# A nanobody against a SprT-like domain-containing protein

The target was a SprT-like domain-containing protein from the Microgenomates group, possibly a single domain of it. The site comprised a short piece of helix and a nearby loop ending in a run of basic and polar residues.

Target sequence: MRTNLYLSKRLDSIWENRFFDVPRKNKIDIRFGRAANYRFGSIRYCYNDRSVRITINGRFQDEKYPDDIIDHTISHELCHYAHGFPTPGPRLSRYPHRGGIIDKEMTKRGLGHLITFYKSWVKAYIKSI

Starting nanobody (VHH): QVQLQESGGGLVQAGGSLRLSCTVSGRSIDDFAMGWFRQAAGKGREFVAAMRPSTGYTYHTDSVKGRFTISKDSAKNTMYLQMNSLKPEDTAVYYCAHSRGRGIYVIPEGYVNWGQGTQVTVSS

Computed backbone of the complex, before any changes:
């Protein structure tokens, strides 16, 4: 089973390599949340301590799921942070189609392979649940 | 244990220049992010600039862009802040600090160890 330490290491690696121009204006926390069918991640502002929390779908603790869905989800939430979070995080089934903005941001940052992976993988995933 | 020591502060006329140094002992500056903060009398610590020495990436607050330059000398395990075109509003105690990892924070809460500070006074 993947751990929150696993998430923290991937977050820091992606941030250093692809989001190095985005400074951290908040204490940053990342963790797995509840297992869900459709929401892969969220990013929210915690008013109590002014921290930012990235939550990853708890289903993805199982290592049968590819690392690329974790990396796609983290990168997607970091694009929101770069664009002036806090706003509600995207949902798979309820996402108004704004993917052009986030997909363009990810492509500009050299993460286009995660978009290609996501579009193919999500179709298979939805059929499997 | 990591210790930081600032030096290079002093009194300077408006329009002048100073170079601050932050020498780190105990660990390599390439292990984390390094930041400069300042505190004017009666105010909180304000972010000035930061760098990730391992990659050379730098970030400056808007009010010092073009006037201040952050740099390093890894052989001396030292970070610098070159301050040009100094203004009276730059008068403060300047602090250096390092983060836990390599993440650059613009808030003091992202930094785990601090120097004792060096006074910069800019006269008009």
């Amino acid at each position: 089973m993947r751990t929150n330490l696993y998430l923290s290491k991937r977050l820091d690696s992606i941030w250093e390599n692809r989001f190095f121009d985005v400074p951290r204006k908040n204490k940053i926390d990342i963790r797995f949340g509840r297992a869900a069918n459709y929401r892969f991640g969220s990013i929210r502002y915690c008013y109590n301590d002014r921290s930012v929390r990235i939550t990853i779908n708890g289903r993805f603790q199982d290592e049968k799921y590819p690392d690329d869905i974790i990396d796609h989800t983290i990168s997607h939430e970091l694009c929101h942070y770069a664009h002036g979070f806090p706003t509600p995080g995207p949902r798979l089934s309820r996402y108004p189609h704004r993917g052009g903005i986030i997909d363009k941001e990810m492509t500009k940052r050299g993460l286009g392979h995660l978009i290609t992976f996501y579009k193919s993988w999500v179709k298979a995933y939805i059929k499997s649940i | 244990q990591v210790q930081l020591q600032e030096s290079g502060g002093g009194l300077v006329q408006a329009g002048g220049s100073l170079r601050l140094s932050c020498t780190v002992s105990g660990r390599s500056i390439d292990d984390f992010a390094m930041g400069w903060f300042r505190q004017a009398a009666g105010k909180g610590r304000e972010f000035v600039a930061a760098m990730r020495p391992s990659t050379g990436y730098t970030y400056h607050t808007d009010s010092v862009k073009g006037r201040f330059t952050i740099s390093k000398d890894s052989a001396k395990n030292t970070m610098y802040l070159q301050m040009n075109s100094l203004k009276p509003e730059d008068t403060a105690v300047y602090y250096c600090a390092h983060s836990r990892g390599r993440g650059i924070y613009v808030i003091p809460e992202g930094y785990v160890n601090w120097g004792q500070g060096t006074q910069v006074t800019v006269s008009s």

All structures and outcomes here were computed, with no affinity measurements behind them. Numbering is sequential along each chain and follows no antibody scheme. A script chose the mutations, applying each set to the best design so far, the incumbent.

At the start, the binder's CDR2 placed R52 against target E16, Y57 against target F20 and D21, and Y59 against target P23. In CDR3, R102 also met target E16, while I104 through I107 and E109 followed the target loop from P23 to K27.

## CDR3 along the target loop

V106->Q with I107->Y, when compared with the incumbent, produced far looser predicted binding. V106 had contacted target P23 and K25 and formed a main-chain hydrogen bond with target R24, while I107 lay against target K25 and N26. The mutant could not be placed reliably. A polar amide and a bulky ring may have fitted poorly where aliphatic side chains had sat.

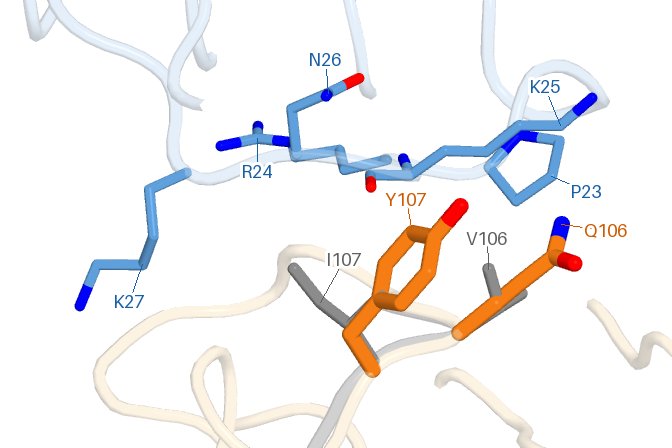
V106->Q and I107->Y laid onto the earlier pose, with old side chains gray, new ones orange and target P23 through K27 blue. These views use one predicted model apiece and draw its polar contacts as dashes; the text follows the consensus of the predictions, so the two can differ.

Against the target, the Y105->S form was predicted to perform worse than the incumbent. The tyrosine had hydrogen-bonded to target R24 and rested against R24 and N26. Serine bonded to the R24 backbone without that packing, and binder E109 no longer leaned on target K27. A new bond from binder R52 to the target E16 backbone apparently did not make up for the missing ring.

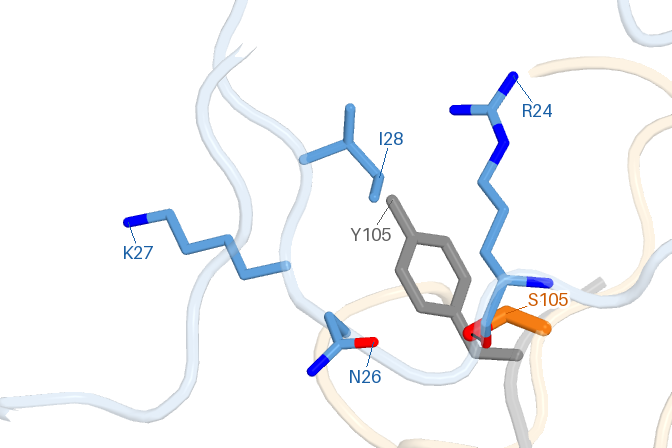
Y105->S with target R24, N26, K27 and I28.

Y57->W with I107->V rendered the binder less potent than the incumbent in modelled binding. Tryptophan kept the contacts with target F20 and D21 and added a hydrogen bond to the F20 backbone. The shorter valine still reached target K25 and N26. These contacts did not explain the decline.

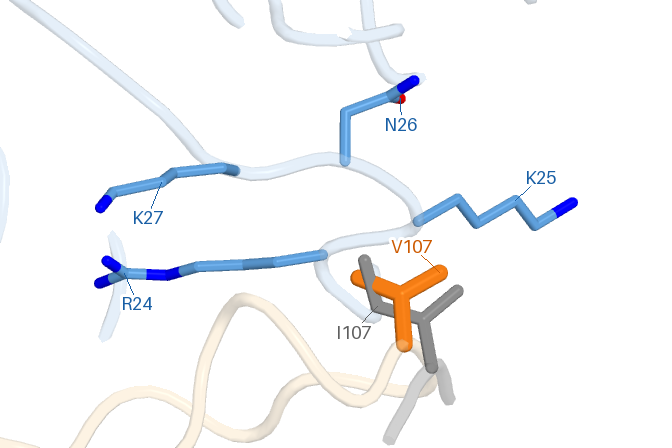
I107->V with target R24 through K27.

For Y105->N with I107->V, the predicted outcome was a large loss of affinity. No dependable binding arrangement emerged. Asparagine could offer hydrogen bonds but lacked the broad ring that had covered target R24 and N26, and valine shortened the side chain beside K25 and N26. Trimming both may have left too little surface against the loop.

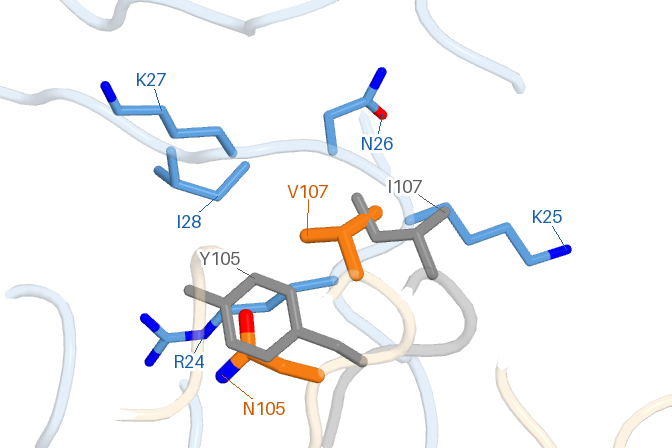
Y105->N and I107->V with target R24 through I28.

## CDR3 from the helix to K27

Where G103->T and I107->L were made, the binder's predicted affinity climbed. Glycine had only grazed target R24, whereas threonine packed against both R24 and the helix residue W15, plausibly filling an empty space. Leucine shifted the contacts of position 107 from target K25 and N26 to N26 and K27.

Elsewhere, binder R52 traded packing on target E16 for a bond to its backbone and contact with F20, and binder Y59 reached target K25. Binder Y57 lost target F20, and V106 lost target P23. Neither mutation could be credited alone, and both passed into the new incumbent.

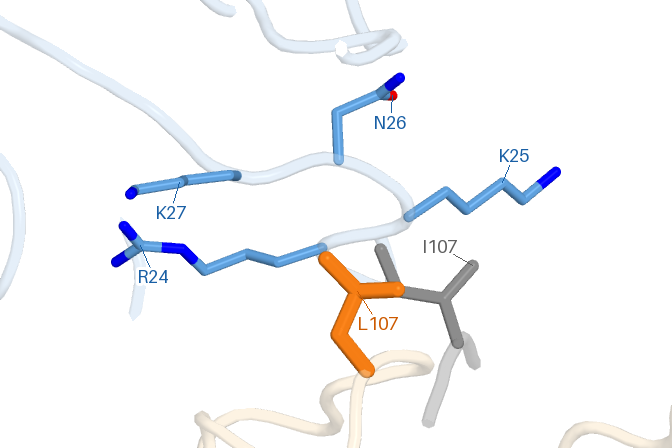
I107->L with target R24 through K27.

The computed verdict on Y105->S in this new background was reduced binding. Serine again bonded to the backbone of target R24 but gave up the packing against it. Added contacts from binder R52 to target E16 and from L107 to target K25 did not compensate. Aromatic rings often lie favorably against arginine, which may be what serine could not replace.

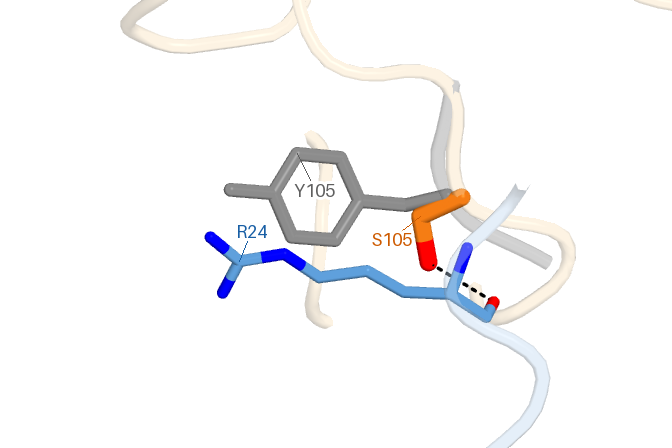
Y105->S with target R24.

I104->P with Y105->Q produced far looser modelled binding than the incumbent. I104 had touched target P23 and paired its backbone with that of R24, against which Y105 packed. The mutant had no trustworthy placement. Proline lacks an amide hydrogen and restricts the chain, so it may have broken the pairing, although the tyrosine ring was lost at the same time.

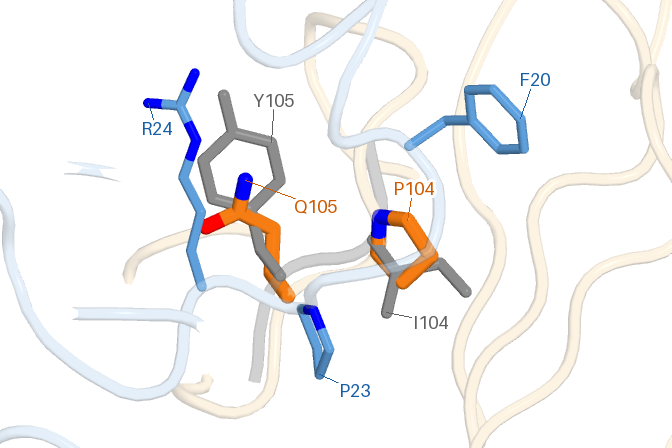
I104->P and Y105->Q with target F20, P23 and R24.

The form carrying R102->K and L107->I was predicted to perform worse than the incumbent. Lysine kept the packing and backbone hydrogen bond with target E16 but lost arginine's salt bridge. Isoleucine retained target N26 and K27, while binder Y59 lost target K25. Arginine's flat guanidinium may have suited the carboxylate better, though that change was not tested alone.

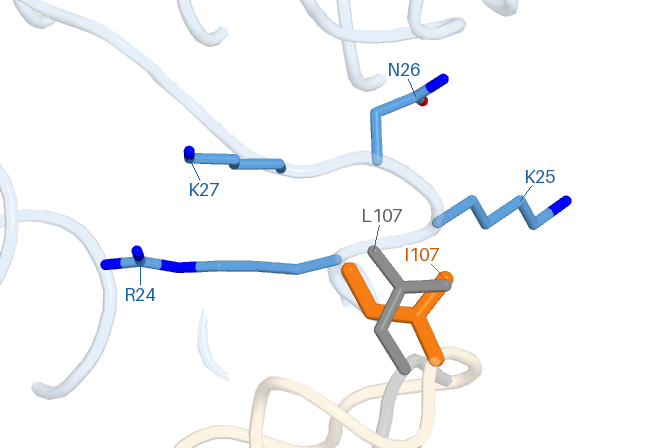
L107->I with target R24 through K27.

T103->S with Y105->T left the binder far less potent than the incumbent in predicted binding. Without threonine's methyl group, position 103 went from packing against target W15 and R24 to merely brushing them and E16. T105 bonded to the target R24 backbone without the ring's packing, and binder L107 exchanged target K27 for K25. Losing cover over R24 from both mutated positions was a plausible cause.

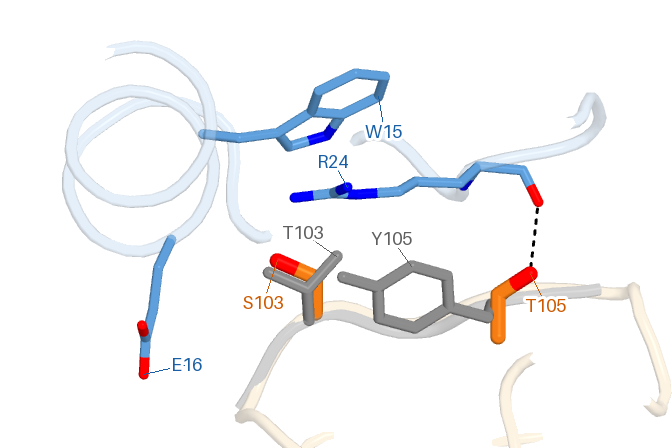
T103->S and Y105->T with target W15, E16 and R24.

## CDR2 and the F20–D21 patch

For Y57->A with I104->Y, the prediction was a large loss of affinity. Y57 had rested on target D21 and hydrogen-bonded to its backbone, and I104 had sat against target P23. No reliable complex was obtained. Alanine removed most of one side chain, while tyrosine may have crowded the main-chain pairing with target R24.

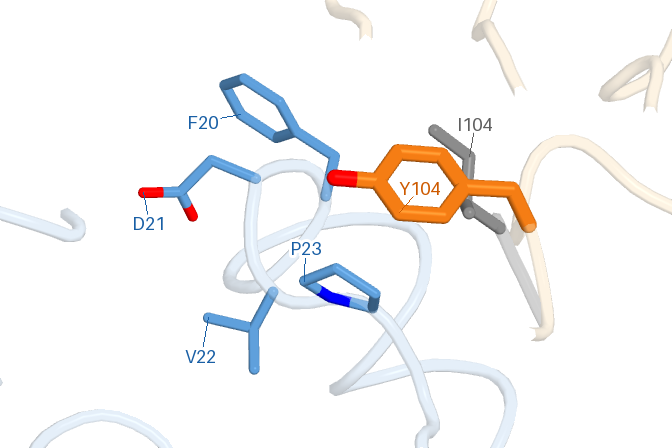
I104->Y laid onto the earlier pose, with target F20 through P23.

Where R52->S and Y105->S were made, predicted affinity was roughly preserved. S52 lost arginine's hold on target E16 and F20, and S105 kept only a bond to the target R24 backbone. Binder T55 and Y57 picked up target F20, and T103 moved from target R24 to E16, while Y59 lost target K25 and L107 lost target K27. This rearrangement may have offset the losses, but it did not clearly explain why the pair fared better than Y105->S alone. The incumbent stayed.

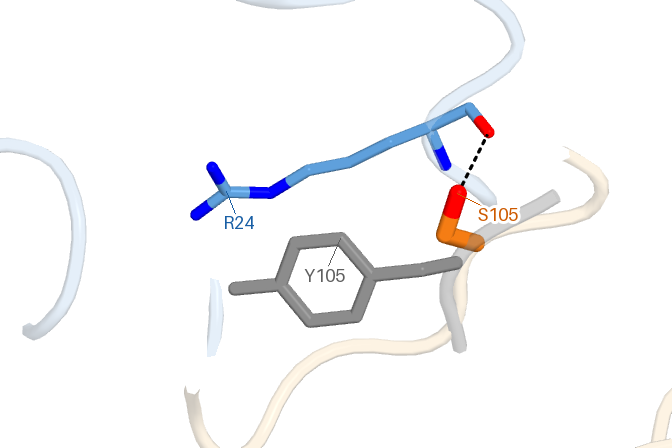
Y105->S with target R24.

The predicted verdict on T55->N was improved binding. Threonine at this CDR2 position had made no steady target contact, and asparagine just grazed target F20. So faint a touch did not account for the gain. N55 was carried forward in the new incumbent.

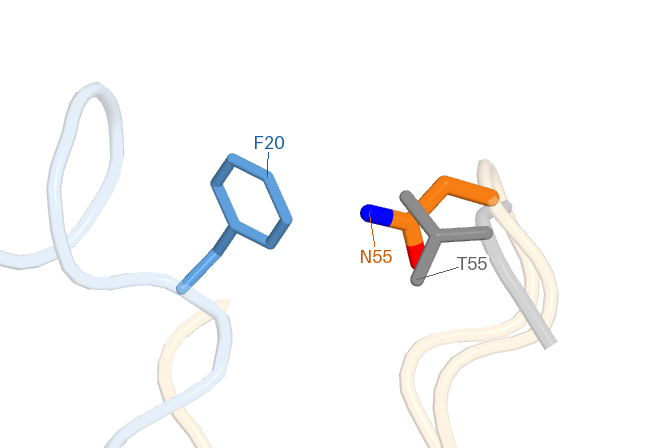
T55->N with target F20.

## The central loop and its flanks

V106->P with L107->F, compared with the incumbent, produced much looser predicted binding. V106 had paired with the backbone of target R24 and contacted K25, while L107 lay against target N26. The mutant's position on the target was uncertain. Proline may have disrupted the main-chain pairing, though the larger phenylalanine could also have contributed.

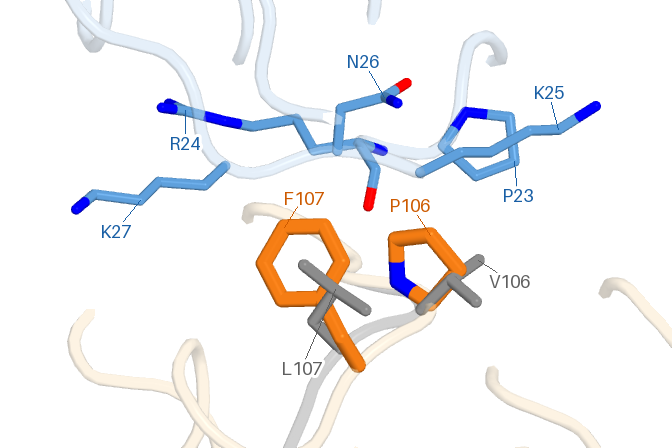
V106->P and L107->F laid onto the earlier pose, with target P23 through K27.

The mutant with Y59->K and I104->S was expected to perform far worse than the incumbent. Y59 had covered target P23 and K25 and hydrogen-bonded to K25, and I104 had also contacted P23. No convincing pose remained. The mutations probably stripped nonpolar cover from that proline, and the new lysine may have been repelled by target K25.

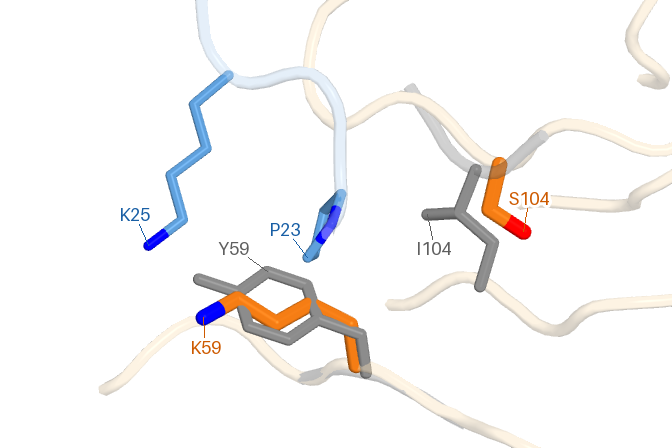
Y59->K and I104->S with target P23 and K25.

Y57->F with I104->V made the binder more potent than the incumbent in computed binding. Phenylalanine stayed against target D21 without the hydrogen bond to its backbone, suggesting that the hydroxyl was dispensable. Valine preserved both the contact with target P23 and the pairing with R24, and binder R102 gained a backbone hydrogen bond to target E16. Slightly smaller side chains may have let the loops settle better. Both mutations entered the incumbent, their separate contributions unknown.

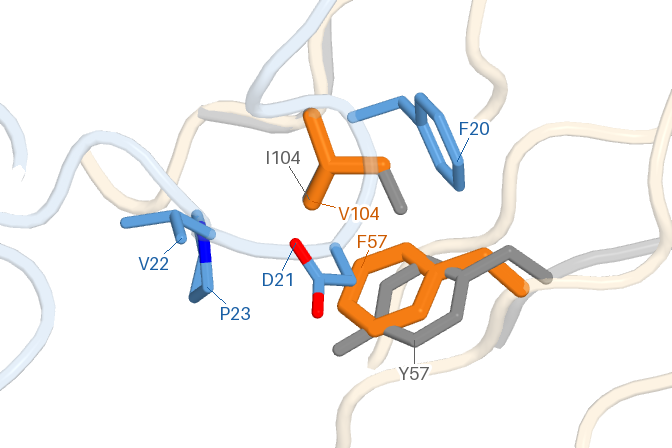
Y57->F and I104->V with target F20 through P23.

For F57->K with T103->Y, the predicted outcome was a steep loss of affinity. F57 had lain against target D21, and T103 against target W15 and R24. The mutant could not be positioned with confidence, despite the opposite charges of lysine and D21. Tyrosine may have been too large beside the helix, or the ring at 57 may have been missed.

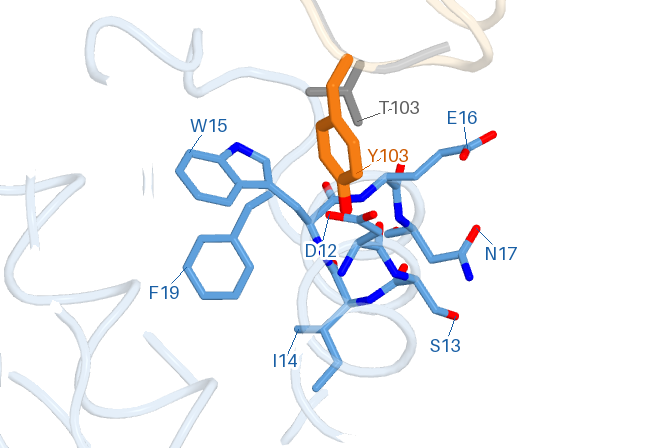
T103->Y laid onto the earlier pose, with target D12 through N17 and F19.

Where R52->S was made alone, predicted affinity fell sharply. Arginine had bonded to the target E16 backbone and rested against F20, whereas serine made no lasting contact. Binder N55 moved against target F20, but R102 lost its salt bridge with target E16. R52 may therefore have helped secure the helix end of the interface. Its value seemed to depend on context, since the same mutation had been tolerated alongside Y105->S in an earlier background.

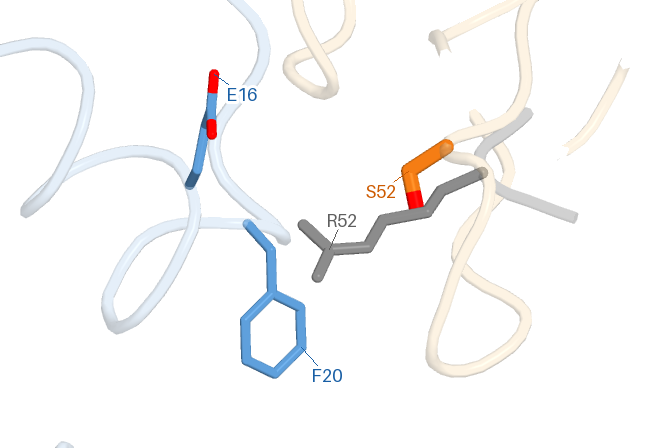
R52->S with target E16 and F20.

## The whole interface

The best design carried T55->N, Y57->F, G103->T, I104->V and I107->L. It was predicted to bind far better than the starting nanobody, with a confidently modelled interface.

Final sequence: QVQLQESGGGLVQAGGSLRLSCTVSGRSIDDFAMGWFRQAAGKGREFVAAMRPSNGFTYHTDSVKGRFTISKDSAKNTMYLQMNSLKPEDTAVYYCAHSRGRTVYVLPEGYVNWGQGTQVTVSS

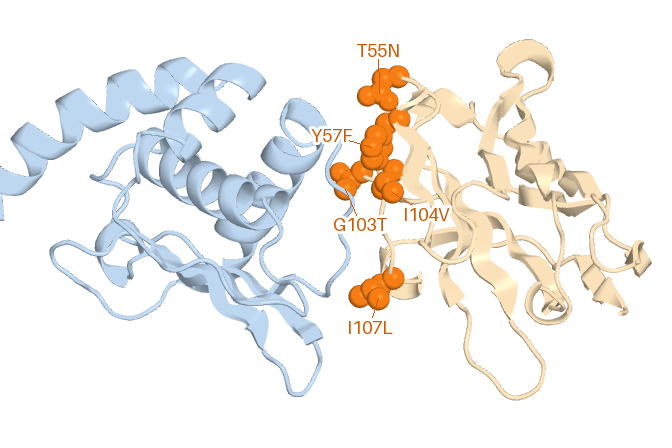
The final complex, with the target pale blue, the binder pale orange and side chains that differ from the start as orange spheres.

The predictions favored a CDR3 that paired its backbone with target R24 through compact aliphatic residues at 104 and 106, whose side chains met target P23 and K25. Around that core, they favored threonine at 103 against target W15 and R24, tyrosine at 105 against R24, and leucine at 107 along K25 to K27. Binder arginines at 52 and 102 held target E16, and rings at 57 and 59 covered target D21, P23 and K25. Asparagine at 55 helped for unclear reasons.

The predictions argued against proline or polar residues at 104 and 106, bulky rings at 103, 104 and 107, and lysine in place of the CDR2 rings. They also generally disfavored small side chains at 52 and 105. Most of these preferences came from paired mutations, so they were less certain for any single position.